Side-chain replacements in a nanobody against an AraC/XylS-type protein

The target is an HTH araC/xylS-type domain-containing protein from Marinobacter sp. C1S70.

Target sequence: MPLKGSPAPKSEANLEFLVARTRCHRKPGNLEADETAMQVRELIMSQPGRPCNTENIARRLDISPRTLRQHLASAGTSFRELRNEIRESFATLYLKDTNVPLESISEKLGFSDQAGFTKAYRSWTGTTPGDVRRQARSKK

Starting nanobody, numbered sequentially rather than by an antibody scheme: QVQLQESGGGLVQAGGSLRLSCAVSGISISIAVLYWYRQAPGKQRELVAIIFPDGDRFYADSAKGRFTISRDNTKNTVYLQMDNLKPEDTAVYYCNAFYPRAHYWGQGTQVTVSS

Co-folded model of the target and the binder:
């Protein structure tokens, strides 16, 4: 959604804001699974192009890879789905809000080449990076 | 809930400097994409600067070389250092955070640059 001449917040995400957690350990239950998914999202968001897999994330959360996969599945998602969600979000921000070339966006998000980035972005959004950038600029 | 509060605006002579601050609560800024926007009277809001979680920073052409976005994760605060200010920089400046799927806005702080 483009921001044009309005100072008012467009977000009503108060119900979606991050629940603060200070504890390192998890106890069982669906609440633990939801918190795990949020922690995984946050780790990916801090370094979206960094190579990571379920083993690395599980080690940082001090749980086994099997437990991590079970918690994500219980939350209705997977590591791959969370990573793709974040890659799509950041790609869209780069496309709409910066002049970073597509090849550089691809590299920043951990793709081996621009063609792979374009294919993934189209599969996630139904449109191409070039079209998204063009649309964002034409709404000025 | 996520809240952003800008401060540090005011009246300054052309050629002067100001540092804007944006205190953020409800999220950690270390994992958010952070923005400064501005809106002059009668004009569309324009993007001024962005900082991504990995430290990448981007600036509008009108700001390059004069403005610097930065953050202090321990204070959960975002800054805009504005140097060599011009009358054209007169605007309300807004802080904005994106996380995880939504933009959150501050109320704005007025910057006025006199000739």
């Amino acid at each position: 959604m483009p921001l044009k001449g309005s100072p008012a917040p467009k977000s009503e995400a108060n119900l979606e804001f991050l629940v603060a957690r200070t504890r390192c350990h998890r106890k069982p239950g669906n609440l633990e699974a939801d918190e795990t998914a949020m922690q995984v999202r946050e780790l990916i968001m801090s370094q979206p192009g960094r190579p990571c897999n379920t083993e690395n994330i599980a080690r940082r959360l001090d749980i086994s890879p099997r437990t991590l996969r079970q918690h994500l599945a219980s939350a209705g998602t997977s590591f791959r789905e969370l990573r793709n969600e974040i890659r799509e979000s950041f790609a869209t921000l780069y496309l709409k809000d910066t002049n970073v070339p597509l090849e550089s966006i691809s590299e920043k998000l951990g793709f081996s080449d621009q063609a792979g980035f374009t294919k993934a972005y189209r599969s996630w959004t139904g449109t191409t990076p070039g079209d998204v950038r063009r649309q964002a600029r034409s709404k000025k | 809930q996520v809240q952003l509060q800008e401060s540090g605006g005011g009246l300054v002579q052309a050629g002067g400097s100001l540092r804007l601050s944006c205190a953020v609560s409800g999220i950690s800024i270390s994992i958010a994409v952070l923005y400064w926007y501005r809106q002059a009277p009668g004009k569309q809001r324009e993007l001024v600067a962005i900082i991504f979680p990995d430290g990448d920073r981007f600036y509008a052409d009108s700001a390059k070389g004069r403005f610097t976005i930065s953050r202090d994760n321990t204070k959960n605060t975002v800054y805009l250092q504005m140097d060599n200010l011009k009358p054209e920089d007169t605007a309300v400046y807004y802080c904005n955070a994106f996380y995880p799927r939504a933009h959150y806005w501050g109320q704005g702080t007025q910057v006025t640059v006199s000739s």

All structures and outcomes here come from computed predictions, not measurements.

Q: Are D54S in CDR2 and A102R in CDR3 together predicted to make the binder stick better?

A: Yes, predicted binding improves, and this variant becomes the parent sequence. S54 only grazes target S46 and Y94, as the aspartate did. R102 brushes target P7 and P9, where alanine brushed S11. The pose shifts, and these faint contacts do not explain the gain.

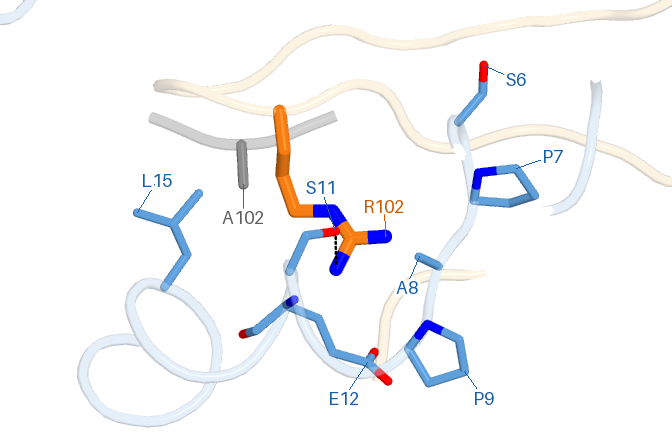
A102R near target P7, P9 and S11, with the old side chain gray, the new one orange and target residues blue. These views use one predicted model apiece and draw its polar contacts as dashes; the description keeps to bonds found in a majority of the models.

Q: Do F98W and R102N, both in CDR3, weaken or strengthen the predicted grip?

A: Neither; it is essentially unchanged, and the parent sequence stays. In a shifted pose, the larger W98 keeps phenylalanine's contacts with target S89 and L93 and adds F90. N102 gives up the light touch on target P7 and P9.

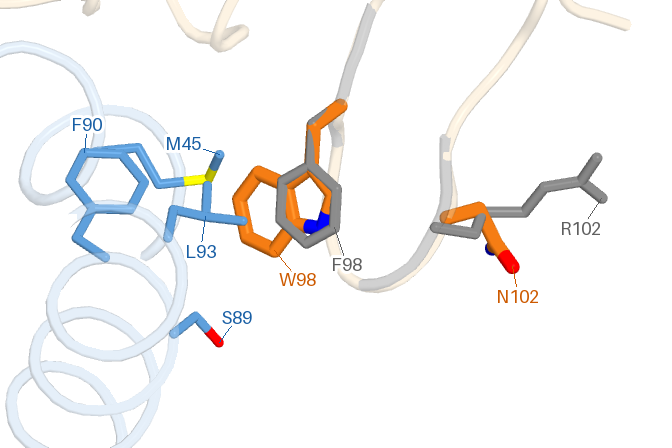
F98W and R102N, with target M45, S89, F90 and L93.

Q: Is the CDR2 pair S54A and F58H a predicted gain in affinity?

A: No, modelled affinity is about the same, so neither is kept. The pose moves, and A54 grazes only target S46. F58 lay against target Y94, T98 and V100, while the smaller, more polar histidine retains just T98. That broader packing may be dispensable.

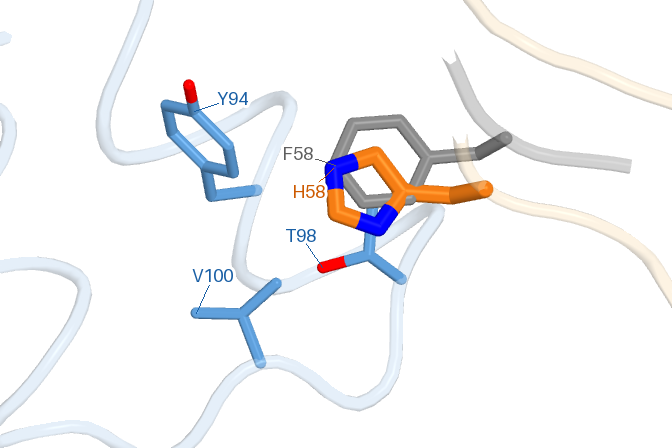
F58H, with target Y94, T98 and V100.

Q: In what direction, if any, would I29V and I31V in CDR1 move predicted binding?

A: Upward, and both join the parent sequence. Position 29 has no stable target contact before or after. I31 rested on target E42 and M45; valine, one carbon shorter, keeps E42 as the pose adjusts. The contacts offer no clear reason for the improvement.

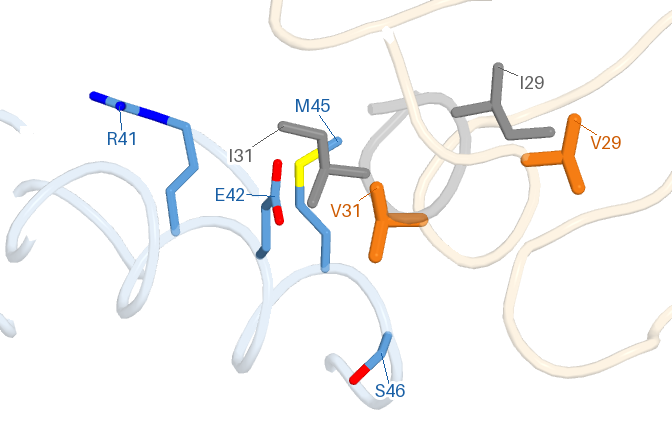
I31V and I29V, with target R41, E42, M45 and S46.

Q: If we swap in Y35N in CDR1 and I50W in CDR2, is the binder expected to hold on any differently?

A: Yes, its predicted hold is far poorer, and the variant is dropped. The model cannot place it reliably. In the parent sequence, both positions rest against target D97, and Y35 hydrogen-bonds to it. Asparagine may be too short for that bond, and tryptophan may crowd the site.

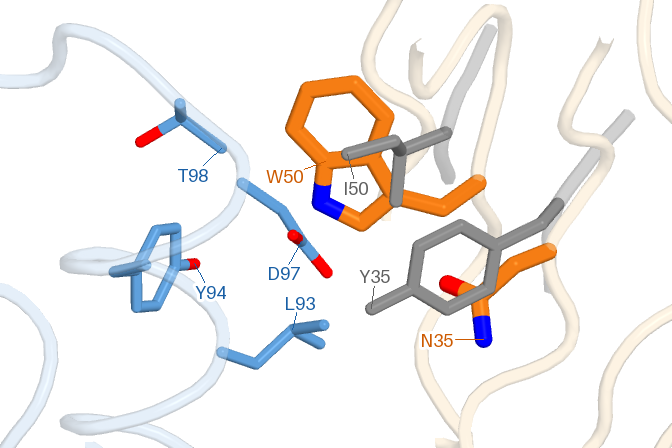
I50W and Y35N, with target L93, Y94, D97 and T98.

Q: Do S54P in CDR2 and Y99H in CDR3 make the modelled binder stick better?

A: Yes, predicted binding improves, and both are carried forward. Serine barely reached target S46 and Y94, whereas P54 settles against target P48. H99 preserves tyrosine's hydrogen bond to target E42 and its packing on E42 and M45. As the pose shifts, binder F52, P100 and R101 gain packing with target F90, M38 and E85, respectively. A snugger overall fit may be responsible, though neither replacement is tested alone.

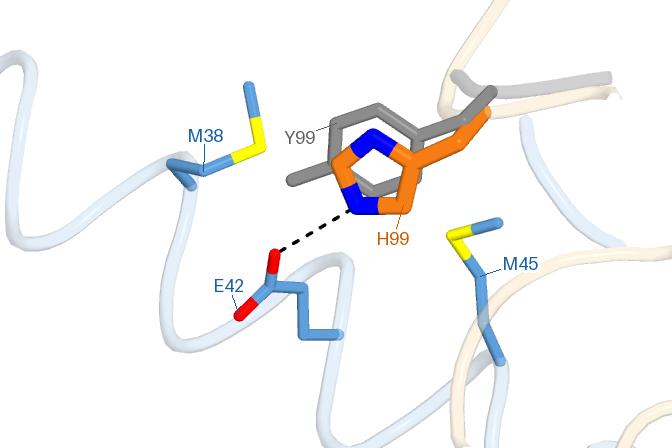
Y99H, with target M38, E42 and M45.

Q: Would I50H in CDR2 and R101H in CDR3 weaken or strengthen the computed grip?

A: They weaken it greatly and are discarded. I50 sat against target D97, but H50 only skims D97 and T98. R101 formed a salt bridge with target E85, which the shorter, mostly neutral histidine does not reproduce. In the altered pose, binder Y35 also stops packing on D97, and binder H99 leaves target M45. Disturbing both acidic sites plausibly explains the drop.

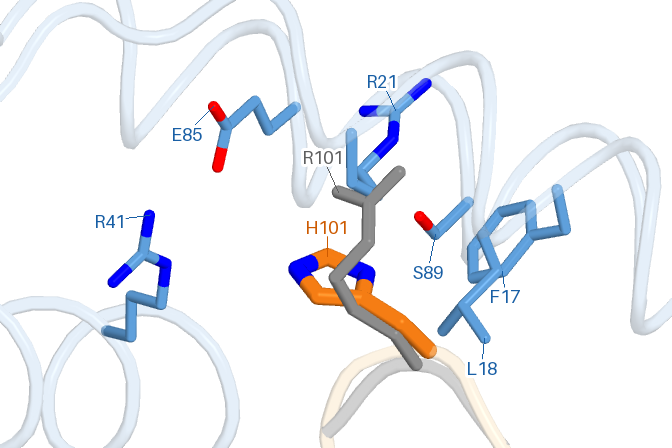
R101H, with target F17, L18, R41, E85 and S89.

Q: Do I50L and P53L in CDR2 amount to a predicted gain in affinity?

A: No, they sharply reduce predicted affinity, and the parent sequence stands. L50 keeps target D97 and adds T98. L53 keeps proline's contacts with target M45 and F90 but loses S46. Binder V31 also leaves target S46, P54 leaves target P48, and D56 loses its hydrogen bond to target Y94. The rigid proline may hold this loop in shape.

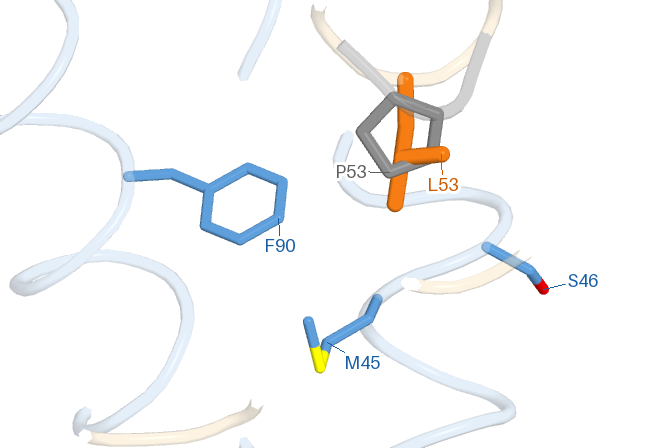
P53L, with target M45, S46 and F90.

Q: Which way, if at all, would F52G and P53N in CDR2 move predicted binding?

A: Far downward, so neither is retained. No dependable pose emerges. Glycine removes the ring that lay against target F90, L93 and Y94, and asparagine puts a polar group where proline met target M45, S46 and F90. The loop probably loses both hydrophobic surface and stiffness.

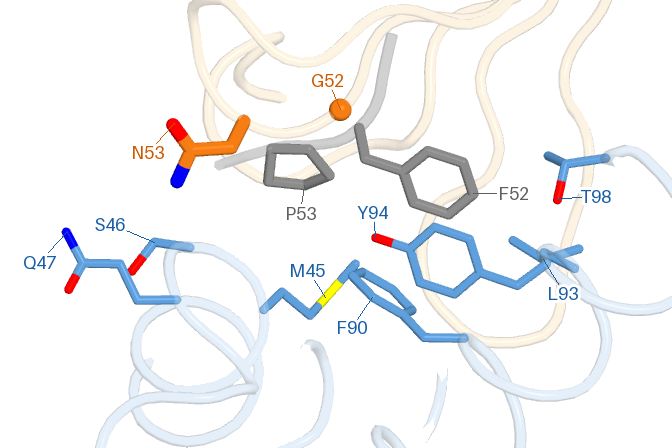
P53N and F52G, with target M45, S46, F90, L93 and Y94.

Q: With F52L and P53F in CDR2, does the modelled binder hold on any differently?

A: Yes, it loses much of its predicted hold, and the variant is set aside. L52 keeps target Y94 but loses F90 and L93. F53 reaches target P48, F90 and Y94, abandoning M45 and S46. The pose shifts, pulling binder P54 off target P48 and binder P100 off target M38 and M45. Moving the aromatic ring one position along apparently cannot restore the fit.

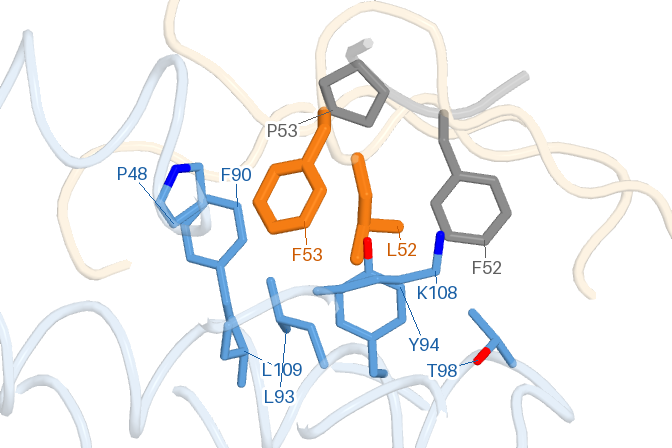
P53F and F52L, with target P48, F90, L93 and Y94.

Q: Are V31I in CDR1 and F52H in CDR2 expected to make the binder stick better?

A: No, predicted binding is much worse, with no trustworthy pose, and both are rejected. V31 touched target E42 and S46, and isoleucine was compatible with a bound pose earlier. Suspicion therefore falls on H52, whose polar ring probably suits target F90, L93 and Y94 less well than phenylalanine.

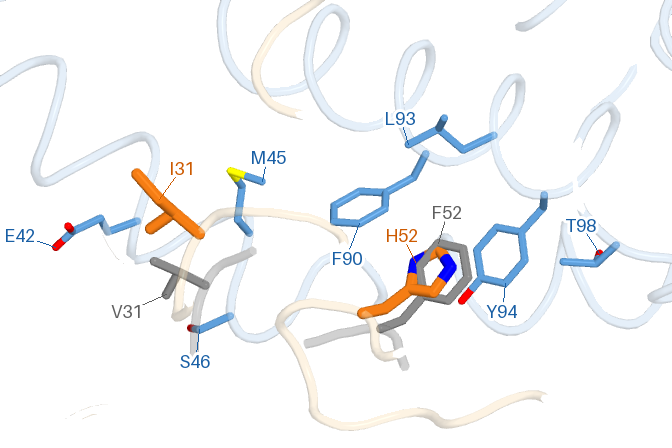
F52H and V31I, with target E42, S46, F90, L93 and Y94.

Q: Do V31R in CDR1 and F52L in CDR2 weaken or strengthen the predicted grip?

A: They weaken it severely and are not kept. R31 trades valine's contacts with target E42 and S46 for a place near target R60, where like charges may repel. L52 retains target L93 and Y94 but loses F90. The shifted pose creates some contacts, including binder F98 with target M45, but F98 leaves target L93 and binder Y35 loses its hold on target D97.

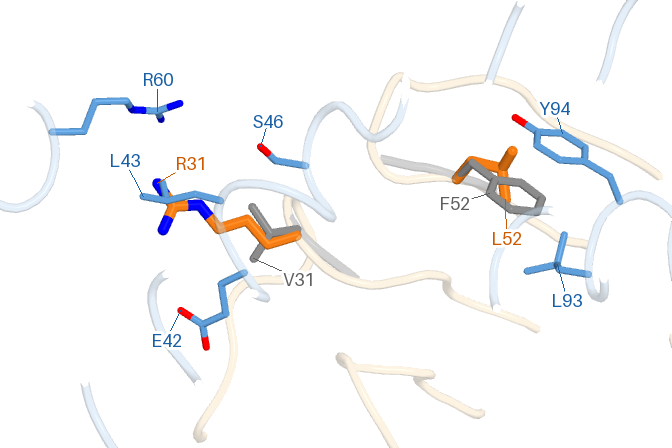
V31R and F52L, with target E42, S46, R60, L93 and Y94.

Q: Are F52M and P54L in CDR2 predicted to raise affinity?

A: No, computed affinity falls steeply, and the parent sequence remains. Flexible M52 reaches target F90 and Y94 but misses L93. L54 merely brushes target S46 and P48, where proline sat firmly on P48. With the pose displaced, binder P53 leaves target M45 and S46, and binder Y35 stops packing on target D97. Shape seems to matter here as well as hydrophobicity.

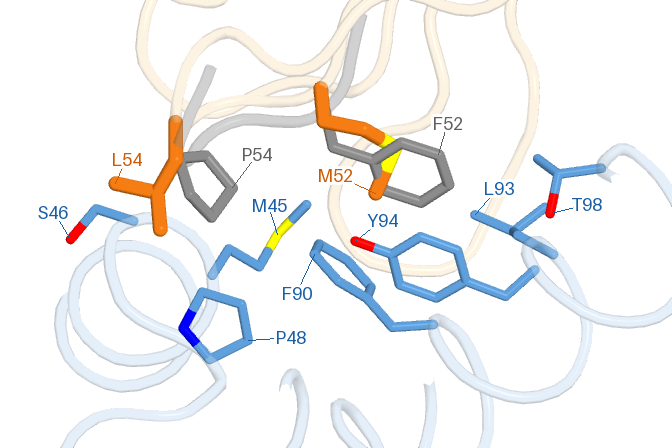
F52M and P54L, with target S46, P48, F90, L93 and Y94.

Q: In what direction, if any, would V31F in CDR1 and P100L in CDR3 move modelled binding?

A: It stays roughly put, and neither is adopted. F31 keeps target E42 and exchanges S46 for F17. L100 keeps target M38 but loses proline's contacts with R41 and M45. Binder H99 lets go of target E42, while binder R101 gains a salt bridge with target E88. Gains and losses may cancel.

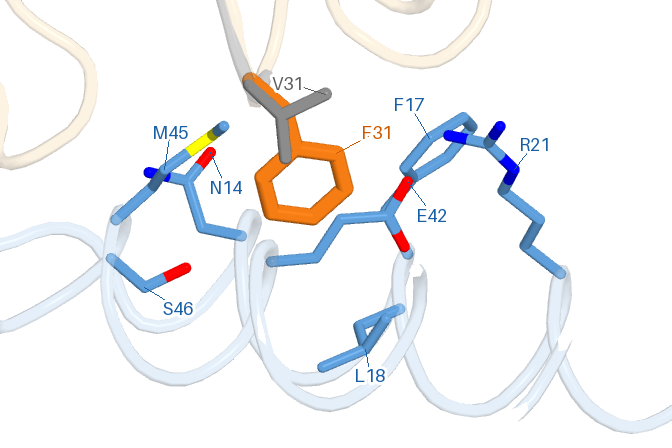
V31F, with target F17, E42, M45 and S46.

Q: If we swap in I50T and F52L in CDR2, does the predicted hold change?

A: Yes, it is predicted to be far weaker, and the variant is dropped. Its pose is too uncertain to assign contacts. Threonine offers less nonpolar surface than I50 presented to target D97, and leucine lacks the flat ring that spanned target F90, L93 and Y94. Either loss could contribute.

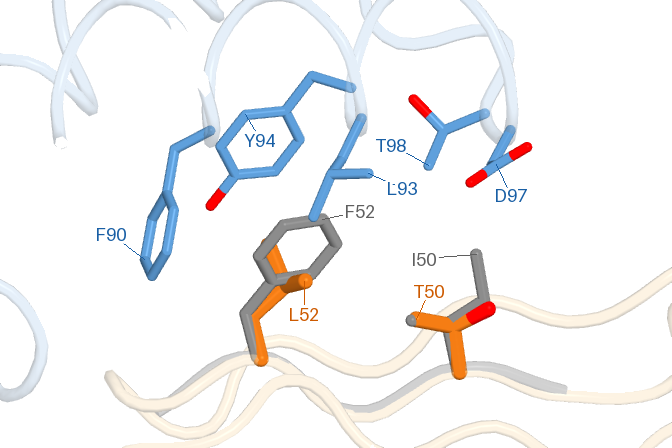
F52L and I50T, with target F90, L93, Y94, D97 and T98.

The best design carries I29V, I31V, D54P, Y99H and A102R. It is predicted to bind far better than the starting nanobody, with a confidently modelled interface.

Final sequence: QVQLQESGGGLVQAGGSLRLSCAVSGISVSVAVLYWYRQAPGKQRELVAIIFPPGDRFYADSAKGRFTISRDNTKNTVYLQMDNLKPEDTAVYYCNAFHPRRHYWGQGTQVTVSS

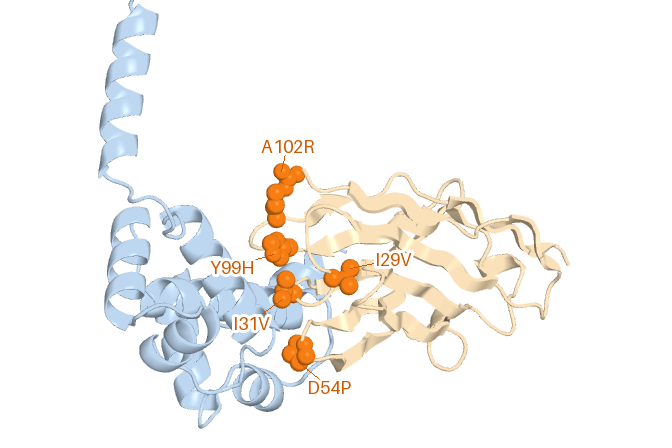
The final complex, with the target pale blue, the binder pale orange and side chains that differ from the start as orange spheres.

The predictions favor hydrophobic cover for target F90, L93 and Y94, centered on binder F52 and supported by V33, P53 and F98. Beside it, they favor compact, rigid binder P53 and P54 against target M45, S46 and P48, and binder I50 against target D97. Polar partners complete the interface: binder Y35 hydrogen-bonds to target D97, H99 to target E42 and D56 to target Y94, while binder D56 and R101 form salt bridges with target K108 and E85, respectively.

Binder positions 58, 98, 100 and 102 appear more tolerant, and position 31 accommodates nonpolar side chains, with valine in the best design. The predictions argue against replacing binder I50, F52 or P53, even conservatively, against giving up Y35 or R101, and against a positive charge at 31. Because every variant pairs two replacements, these preferences remain inferences about individual positions.